Designing a minibinder against a Pezizales methyltransferase

A glutamine at the end of a helix, its amide able to both give and accept hydrogen bonds, marks this site on an S-adenosyl-L-methionine-dependent methyltransferase from Pezizales. The binder is an 84-residue miniprotein.

Target sequence: MASASTDSVAQNITEVNRKFFNDQAENYSTNASHQEVIRIVGDEVLRRKEWSGVAWDEDNTRLLDYACGTGLFSKVLAPYTKQLIGMDLSEGMVDIFNRSVQNQGIPSEEMRAIVADLCADELDPVLSDPGYLDFDAVISTFALHHFSDAPLAINRLVERLKKGTGVLLIIDFRTHDPVVLHGTRSHDQHQYSDEHQHHTHGSHADNQHQGLEESEKTENPVKLHSGHHTVTYNGFSDEEIKRWYGEAGLVDIDIVDVGPGTGVTTVVKDPKTEEVIKMQRGVFMAKGRRA

Starting binder: MPKKPFSKKFLKDMPELYRDYRSIRPPYPPEEIKELLKEIKEELEEKFGPVEIEGDDLSFVVKNPEGDPVAAIFFDEDGLYLKV

Predicted structure:
């Protein structure tokens, strides 16, 4: 009993830990370029502290990472914060986030995630706790294009900022003419398509959505080339981001490119041919300070 | 010299170690993997204190002295990569 039982416990703990990381590795190996994009974006955020006005000071900075997922971007930024709070709709993502933080030995007062929906009609009362208010910065990365109401989301994120000094940072894909095409230098005119998931907040779609046409929103982006007149987004234009930031009361609004001039590399699988195509997509970072 | 604790410092410095190795490409002979892991272990121990690297073939886990997994090292057709 003694030695065999002790060895079995140690082997079981080792096997559980191996399985945990191996399960994570399978997702990583299918998204190897995703990890590089995360690092490129994180480095850009940190290099731009004078531009943004966010100090990235491990003794003082309180950061909210909204739609934090499993915490990939949070982990890049956390070393430069006093406190990082992640929020995500998914219990599964939040559980993974918090387990990885525990594995690093980071106290929960310095880094943790909660399940939260800041866009809900009625917010969970816990979100009125001072620990979830007055952040020095709110960041949301590759998430805004998933929200059905981007202006609402921006307003709700601004409400979490410290008045006068708090900064909202949104990182996402630039809008792209889906017909210009994958992988060509000719659409260095700053736009890329992805699998049409720059959806509800494309440049023109929101304005037309009110007066128009569910039929136009259901059109395949490839058909936009043949239509010439209907622009369905996948990403955001500078103009609409600046408008929404201004309507939310932000000042000192500015937008910059993130990553190399050719954009960041993504992988797209053609659903018909199953061909794997690498393409490059423009990425922006937009700042605004709460007045 | 005092060992740096695993914490935010590890999150800050571990990805920089990855940069030193990301140009590595297949093939992955077992002897070369063994030497790479030995180099990585030595660099980790210089910066963070004792670690163990466990695994087989092309998949490895980095553990702190308490046995907690703090990172993973993988080799695939695109090279060596790291997850924390």

That glutamine is the target's Q104. At the start, the binder's first helix lays K8, F10, L11 and K12 across a target patch that includes K75, P79, Q104 and I106. Binder V70 and V84 hydrogen-bond through the backbone to target Q104 and K75, respectively. All structures and outcomes here come from comparing computed models, and none is measured.

Round 1. With P15F and E52T, the binder is predicted to bind better. In the first helix, P15 has no steady target contact, whereas F15 rests against target V76. Strand position 52 stays off the interface. The pose shifts, and binder N64 gains a hydrogen bond to the backbone of target N103. Removing a helix-straining proline may help, though neither edit is tested alone. Both enter the running best.

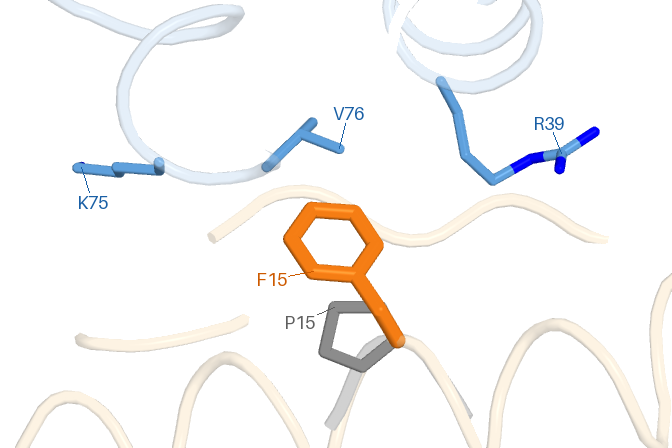
P15F near target R39, K75 and V76, with the old binder laid onto the new pose; the old side chain is gray, the new one orange and the target's residues blue. Throughout, dashed lines are the polar contacts of just the one model drawn; the text counts only contacts that most of the models share.

Round 2. Our model suggests that F15A enhances recognition of the target. Alanine gives up the contact with target V76, the pose moves again, and binder K8 stops packing against target E110. Lost contacts do not explain a gain, but the ring is evidently dispensable, and alanine may simply suit the helix. A15 is carried forward.

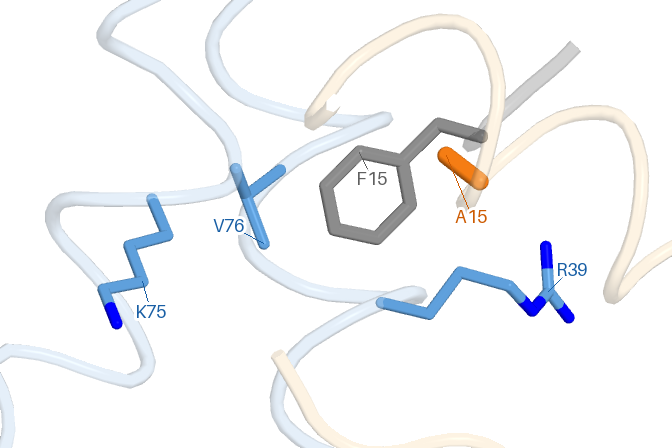
F15A beside target R39, K75 and V76.

Round 3. As a result of V84L, predicted affinity drops sharply. The binder's last residue keeps its backbone hydrogen bond to target K75 but no longer packs against it, and binder V70 loses its packing on target N103. New contacts from binder K8 do not compensate. Compact valine probably fits beside the lysine's hydrocarbon stem better than the longer leucine, and it stays.

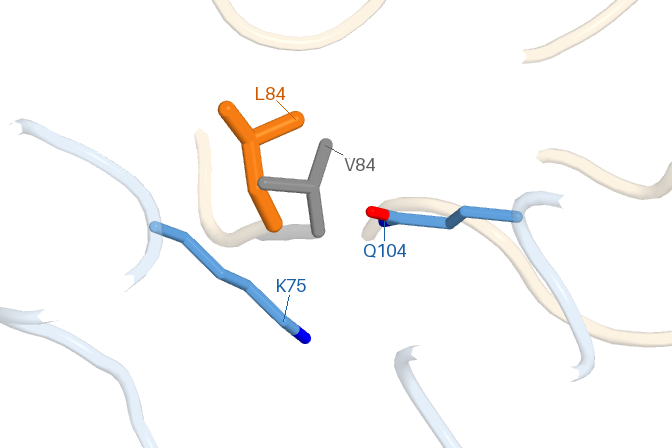
V84L with target K75 and Q104.

Round 4. With G79F, the binder is expected to bind worse. Neither residue at this loop position steadily touches the target, and binder Y18 even gains a hydrogen bond to target E36, so the contacts leave the result unexplained. The loop may need backbone angles that glycine adopts most easily. G79 is retained.

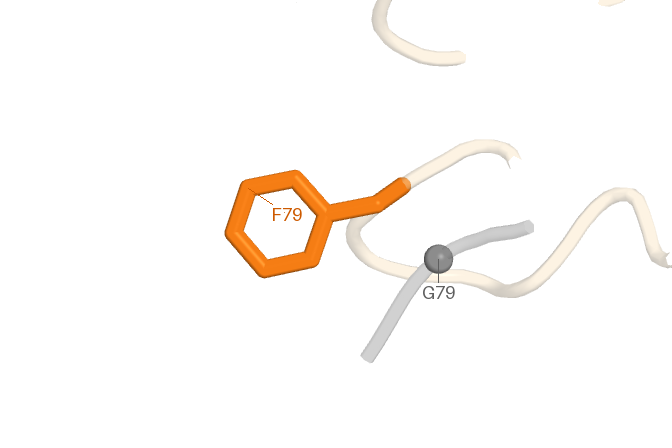
G79F, with no target residue close enough to be drawn.

Round 5. Our model suggests that S7G and R19K together improve recognition. Loop position 7 keeps its backbone-to-backbone hydrogen bond with target Q104, which needs no side chain. In the helix, R19 grazes target D43, while K19 has no steady partner. Binder K8 regains its packing on target E110, and binder D76 leaves target Y28. Glycine may ease the backbone's approach, but the credit cannot be divided. Both edits are kept.

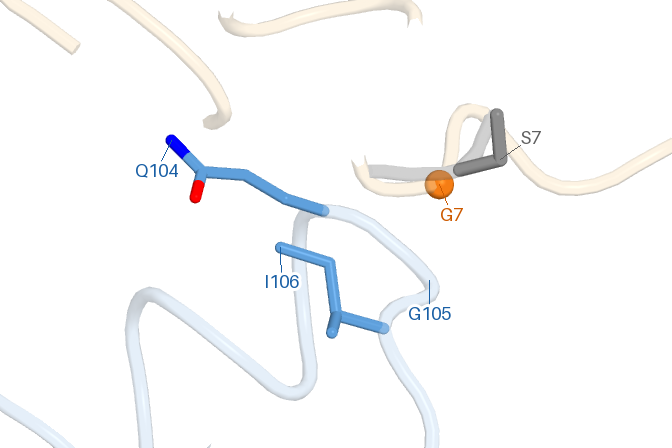
S7G next to target Q104, G105 and I106.

Round 6. Following L11F and D78E, predicted affinity decreases. In the helix, L11 nestles against target K75, P79 and I106; F11 trades P79 for Q104 and M111. In its loop, binder E78 preserves the salt bridge to target K278 and adds packing on target N31. The pose shifts, and binder V70 comes off target N103. Either larger side chain could be displacing the binder, and both are dropped.

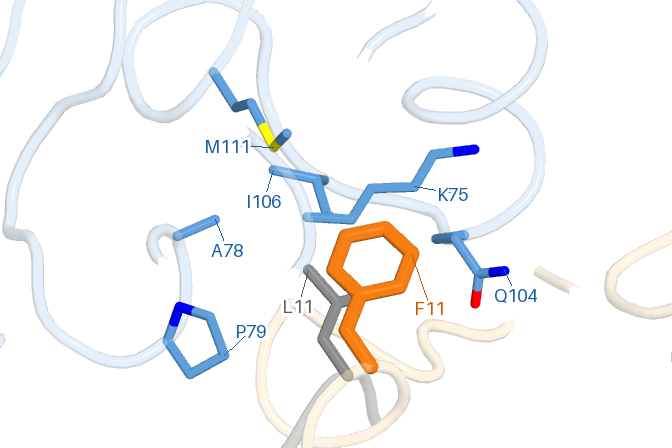
L11F among target K75, A78, P79, Q104, I106 and M111.

Round 7. With F6L, the binder is modelled as binding worse. The loop residue F6 lies against target Q104, whereas leucine only brushes N103, Q104 and G105. Binder L11 also loses target P79, and binder P69 loses its backbone hydrogen bond to target N103. The flat ring may steady this end of the interface in a way leucine cannot. F6 remains.

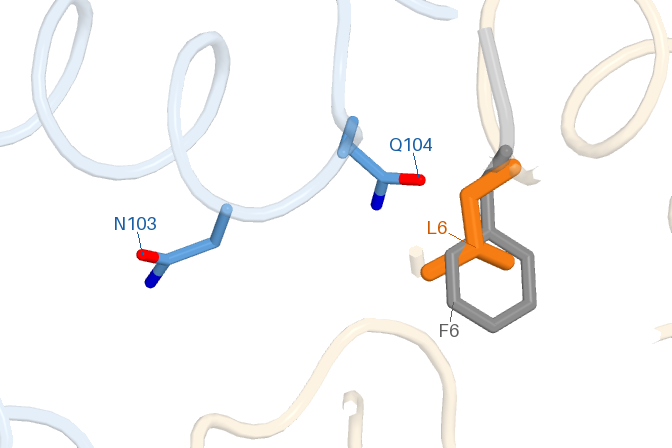
F6L beside target N103 and Q104.

Round 8. Our model suggests that K63Y and N64Y severely hinder recognition. Y63 reaches from its strand to target I13, where K63 has no partner, but Y64 loses the asparagine's light touch on target N103. In the shifted pose, binder D68 and V70 also leave N103, and binder L11 leaves target P79. The new aromatic contact seems a poor exchange, and the running best stands.

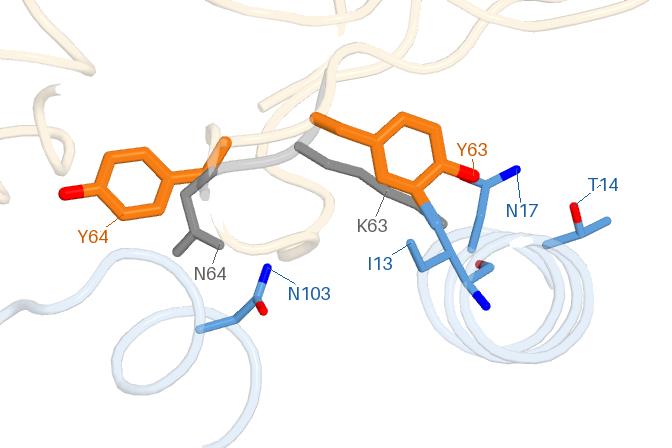
K63Y and N64Y with target I13, T14, N17 and N103.

Round 9. As a result of F74Q and Y81F, predicted affinity increases. Strand position 74 has no steady target contact either way. On another strand, F81 keeps the tyrosine's packing against target A32 and Q35 but lets go of N31. The pose shifts: binder V70 and K83 gain hydrogen bonds to target Y28 involving the backbone, and binder D78 settles against target A32. This reseating may explain the gain, whichever edit causes it. Both join the running best.

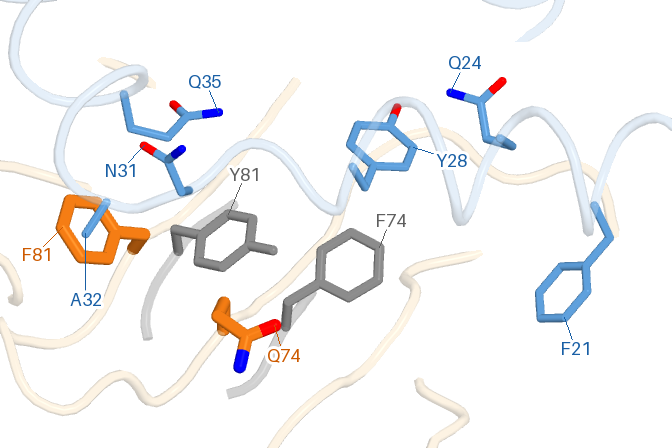
Y81F and F74Q near target Y28, N31, A32 and Q35.

Round 10. With K63Y and V84L, the binder is predicted to bind worse. Unlike the lysine, Y63 packs against target R18 and hydrogen-bonds to it. L84, however, loses valine's packing on target K75 and its backbone hydrogen bond to target Q104. The pose moves, and the contacts gained in round 9 disappear. This agrees with round 3, although Y63 may share the blame. Neither edit is kept.

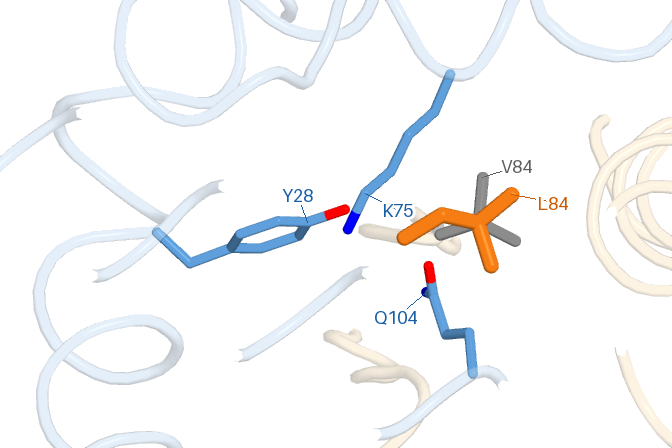
V84L with target Y28, K75 and Q104.

Round 11. Our model suggests that F6L with G79F greatly weakens recognition. This time L6 does pack on target Q104, as F6 does, and F79 finds target A32, which glycine does not touch. Yet the pose shifts, pulling binder L11 off target P79 and binder V70 and A72 off target Y28. Each edit is unfavorable alone, and pairing them rescues neither. Both are discarded.

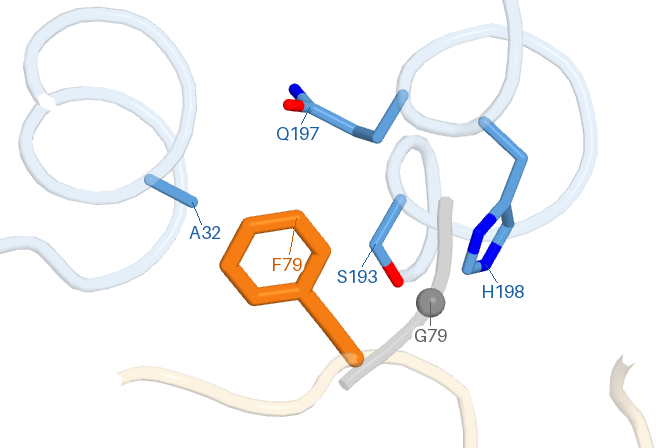
G79F near target A32, S193, Q197 and H198.

Round 12. After A15F and A72T, predicted affinity falls. F15 leans on target R39, K75 and V76, where alanine makes no steady contact, while T72 loses the packing of strand residue A72 on target Y28. As the pose shifts, binder V61 leaves target F21, and binder V70 loses its hold on target Y28 and N103. Branched threonine may fit poorly against the tyrosine, but round 2 also casts suspicion on F15. Both alanines stay.

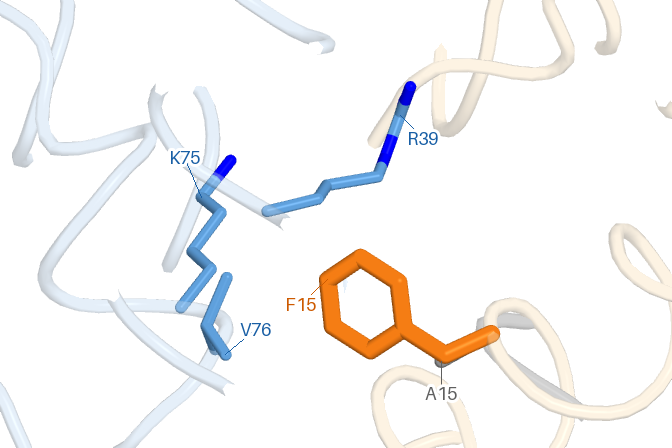
A15F against target R39, K75 and V76.

Round 13. With K63P, the binder is expected to bind far worse. Neither residue steadily contacts the target, yet the pose changes: binder F10 loses target Q104, and binder L11 exchanges target P79 and I106 for Q104. Proline lacks the backbone NH used in strand pairing, so it probably distorts the supporting sheet. K63 is retained.

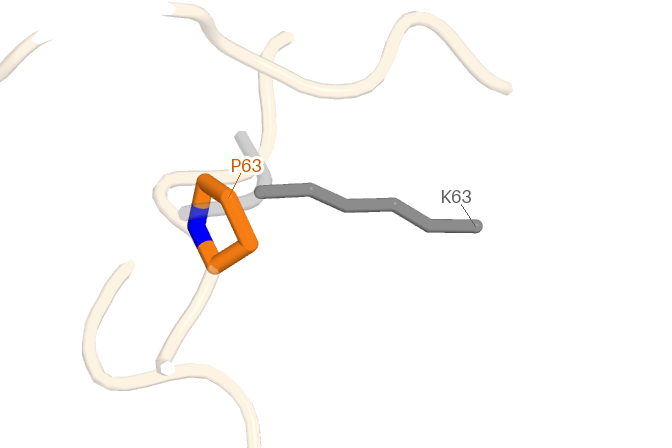
K63P, with the old binder laid onto the new pose and no target residue close enough to be drawn.

Round 14. Our model suggests that R22P and P69Q strongly impair recognition. P22 removes a positive charge that sits near target R39, which should be welcome. But Q69 only skims target N103, losing the backbone hydrogen bond made by P69. In the new pose, binder V61, N64 and V70 lose contacts with target F21, N103 and Y28, respectively. Moving proline in or out could reshape either loop, so both edits are set aside.

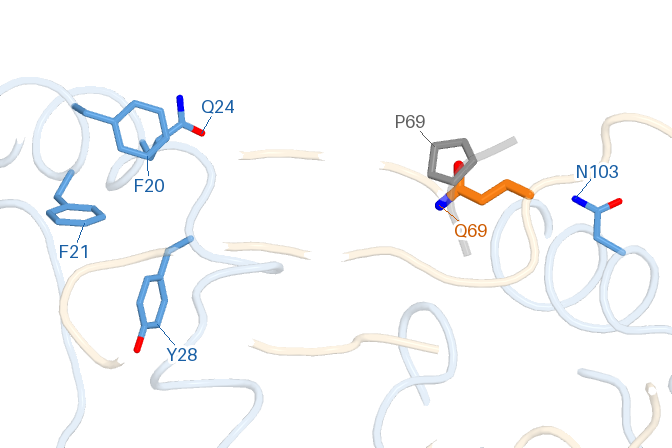
P69Q with target F20, F21, Q24, Y28 and N103.

Round 15. As a result of A15F and P69I, predicted affinity decreases steeply. F15 adds packing on target K75 and V76, while I69 swaps the backbone hydrogen bond to target N103 for contact with target F20. The pose shifts, and binder L11 loses target P79 and I106. Proline's rigidity may hold this loop in place, although its replacement is never tested alone. The running best is unchanged.

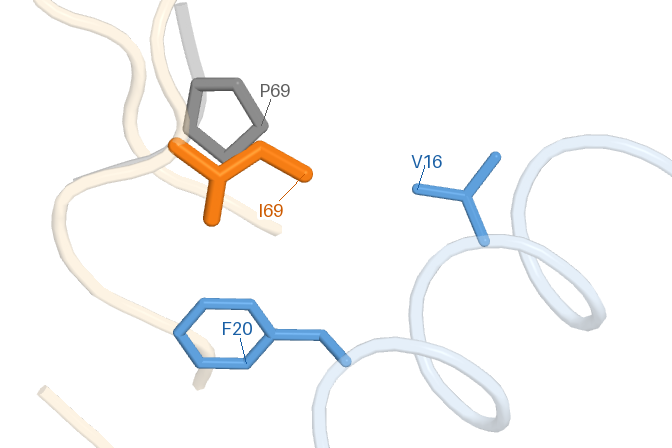
P69I near target V16 and F20, with the old binder laid onto the new pose.

Round 16. With K12H and A71R, the binder is predicted to bind much worse. In the helix, K12 spans target P79 and Y80, but the shorter histidine reaches only P79. Strand residue A71 grazes target Y28, whereas R71 grazes Q104. The pose moves, separating binder L11, V61 and N64 from target P79, F21 and N103, respectively. Lost reach or added bulk could be responsible, and neither edit is adopted.

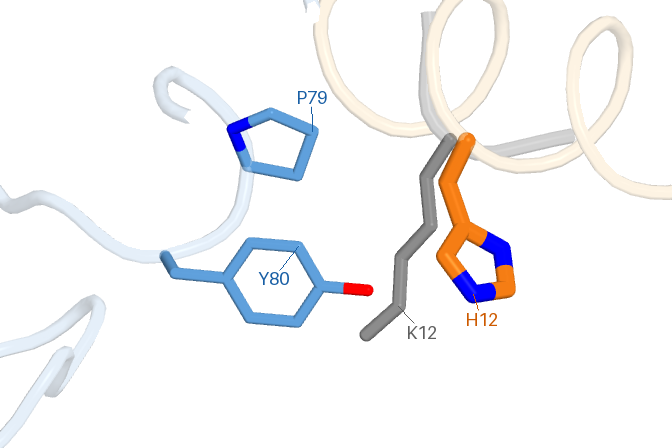
K12H beside target P79 and Y80.

The best design overall comes from round 9 and carries S7G, P15A, R19K, E52T, F74Q and Y81F. Its interface is modelled with confidence, and it is predicted to bind far better than the starting binder.

Final binder: MPKKPFGKKFLKDMAELYKDYRSIRPPYPPEEIKELLKEIKEELEEKFGPVTIEGDDLSFVVKNPEGDPVAAIQFDEDGLFLKV

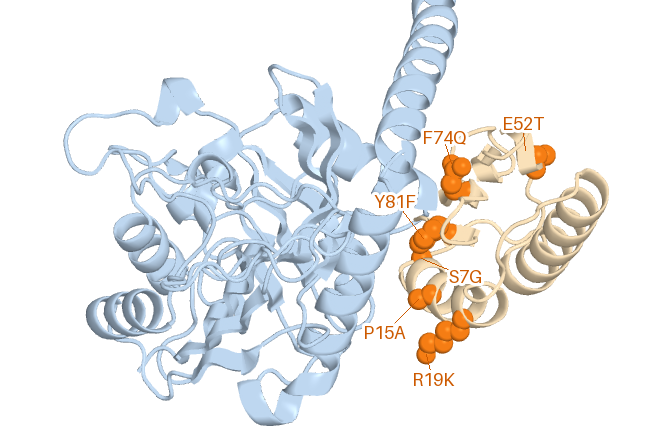
The whole final complex, with the target pale blue, the binder pale orange and the side chains that differ from the start as orange spheres.

The predictions favor a binder that surrounds target Q104, with aromatic F6 and F10 against it and backbone hydrogen bonds from G7, V70 and V84. On the first helix, they favor leucine at 11 for target K75, P79 and I106, long lysines at 8 and 12 for target E110 and Y80, and a small alanine at 15. Binder N64, D68, P69 and V70 hold target N103. Compact valines at 61 and 84 meet target F21 and K75, while binder A72, F81 and K83 cover target Y28, A32 and Q35.

The predictions argue against leucine at binder positions 6 or 84, phenylalanine at 79 and proline at 63, and less certainly against replacing P69. Above all, they disfavor bulk that adds a local contact while pulling the binder away from target P79, N103 or Y28.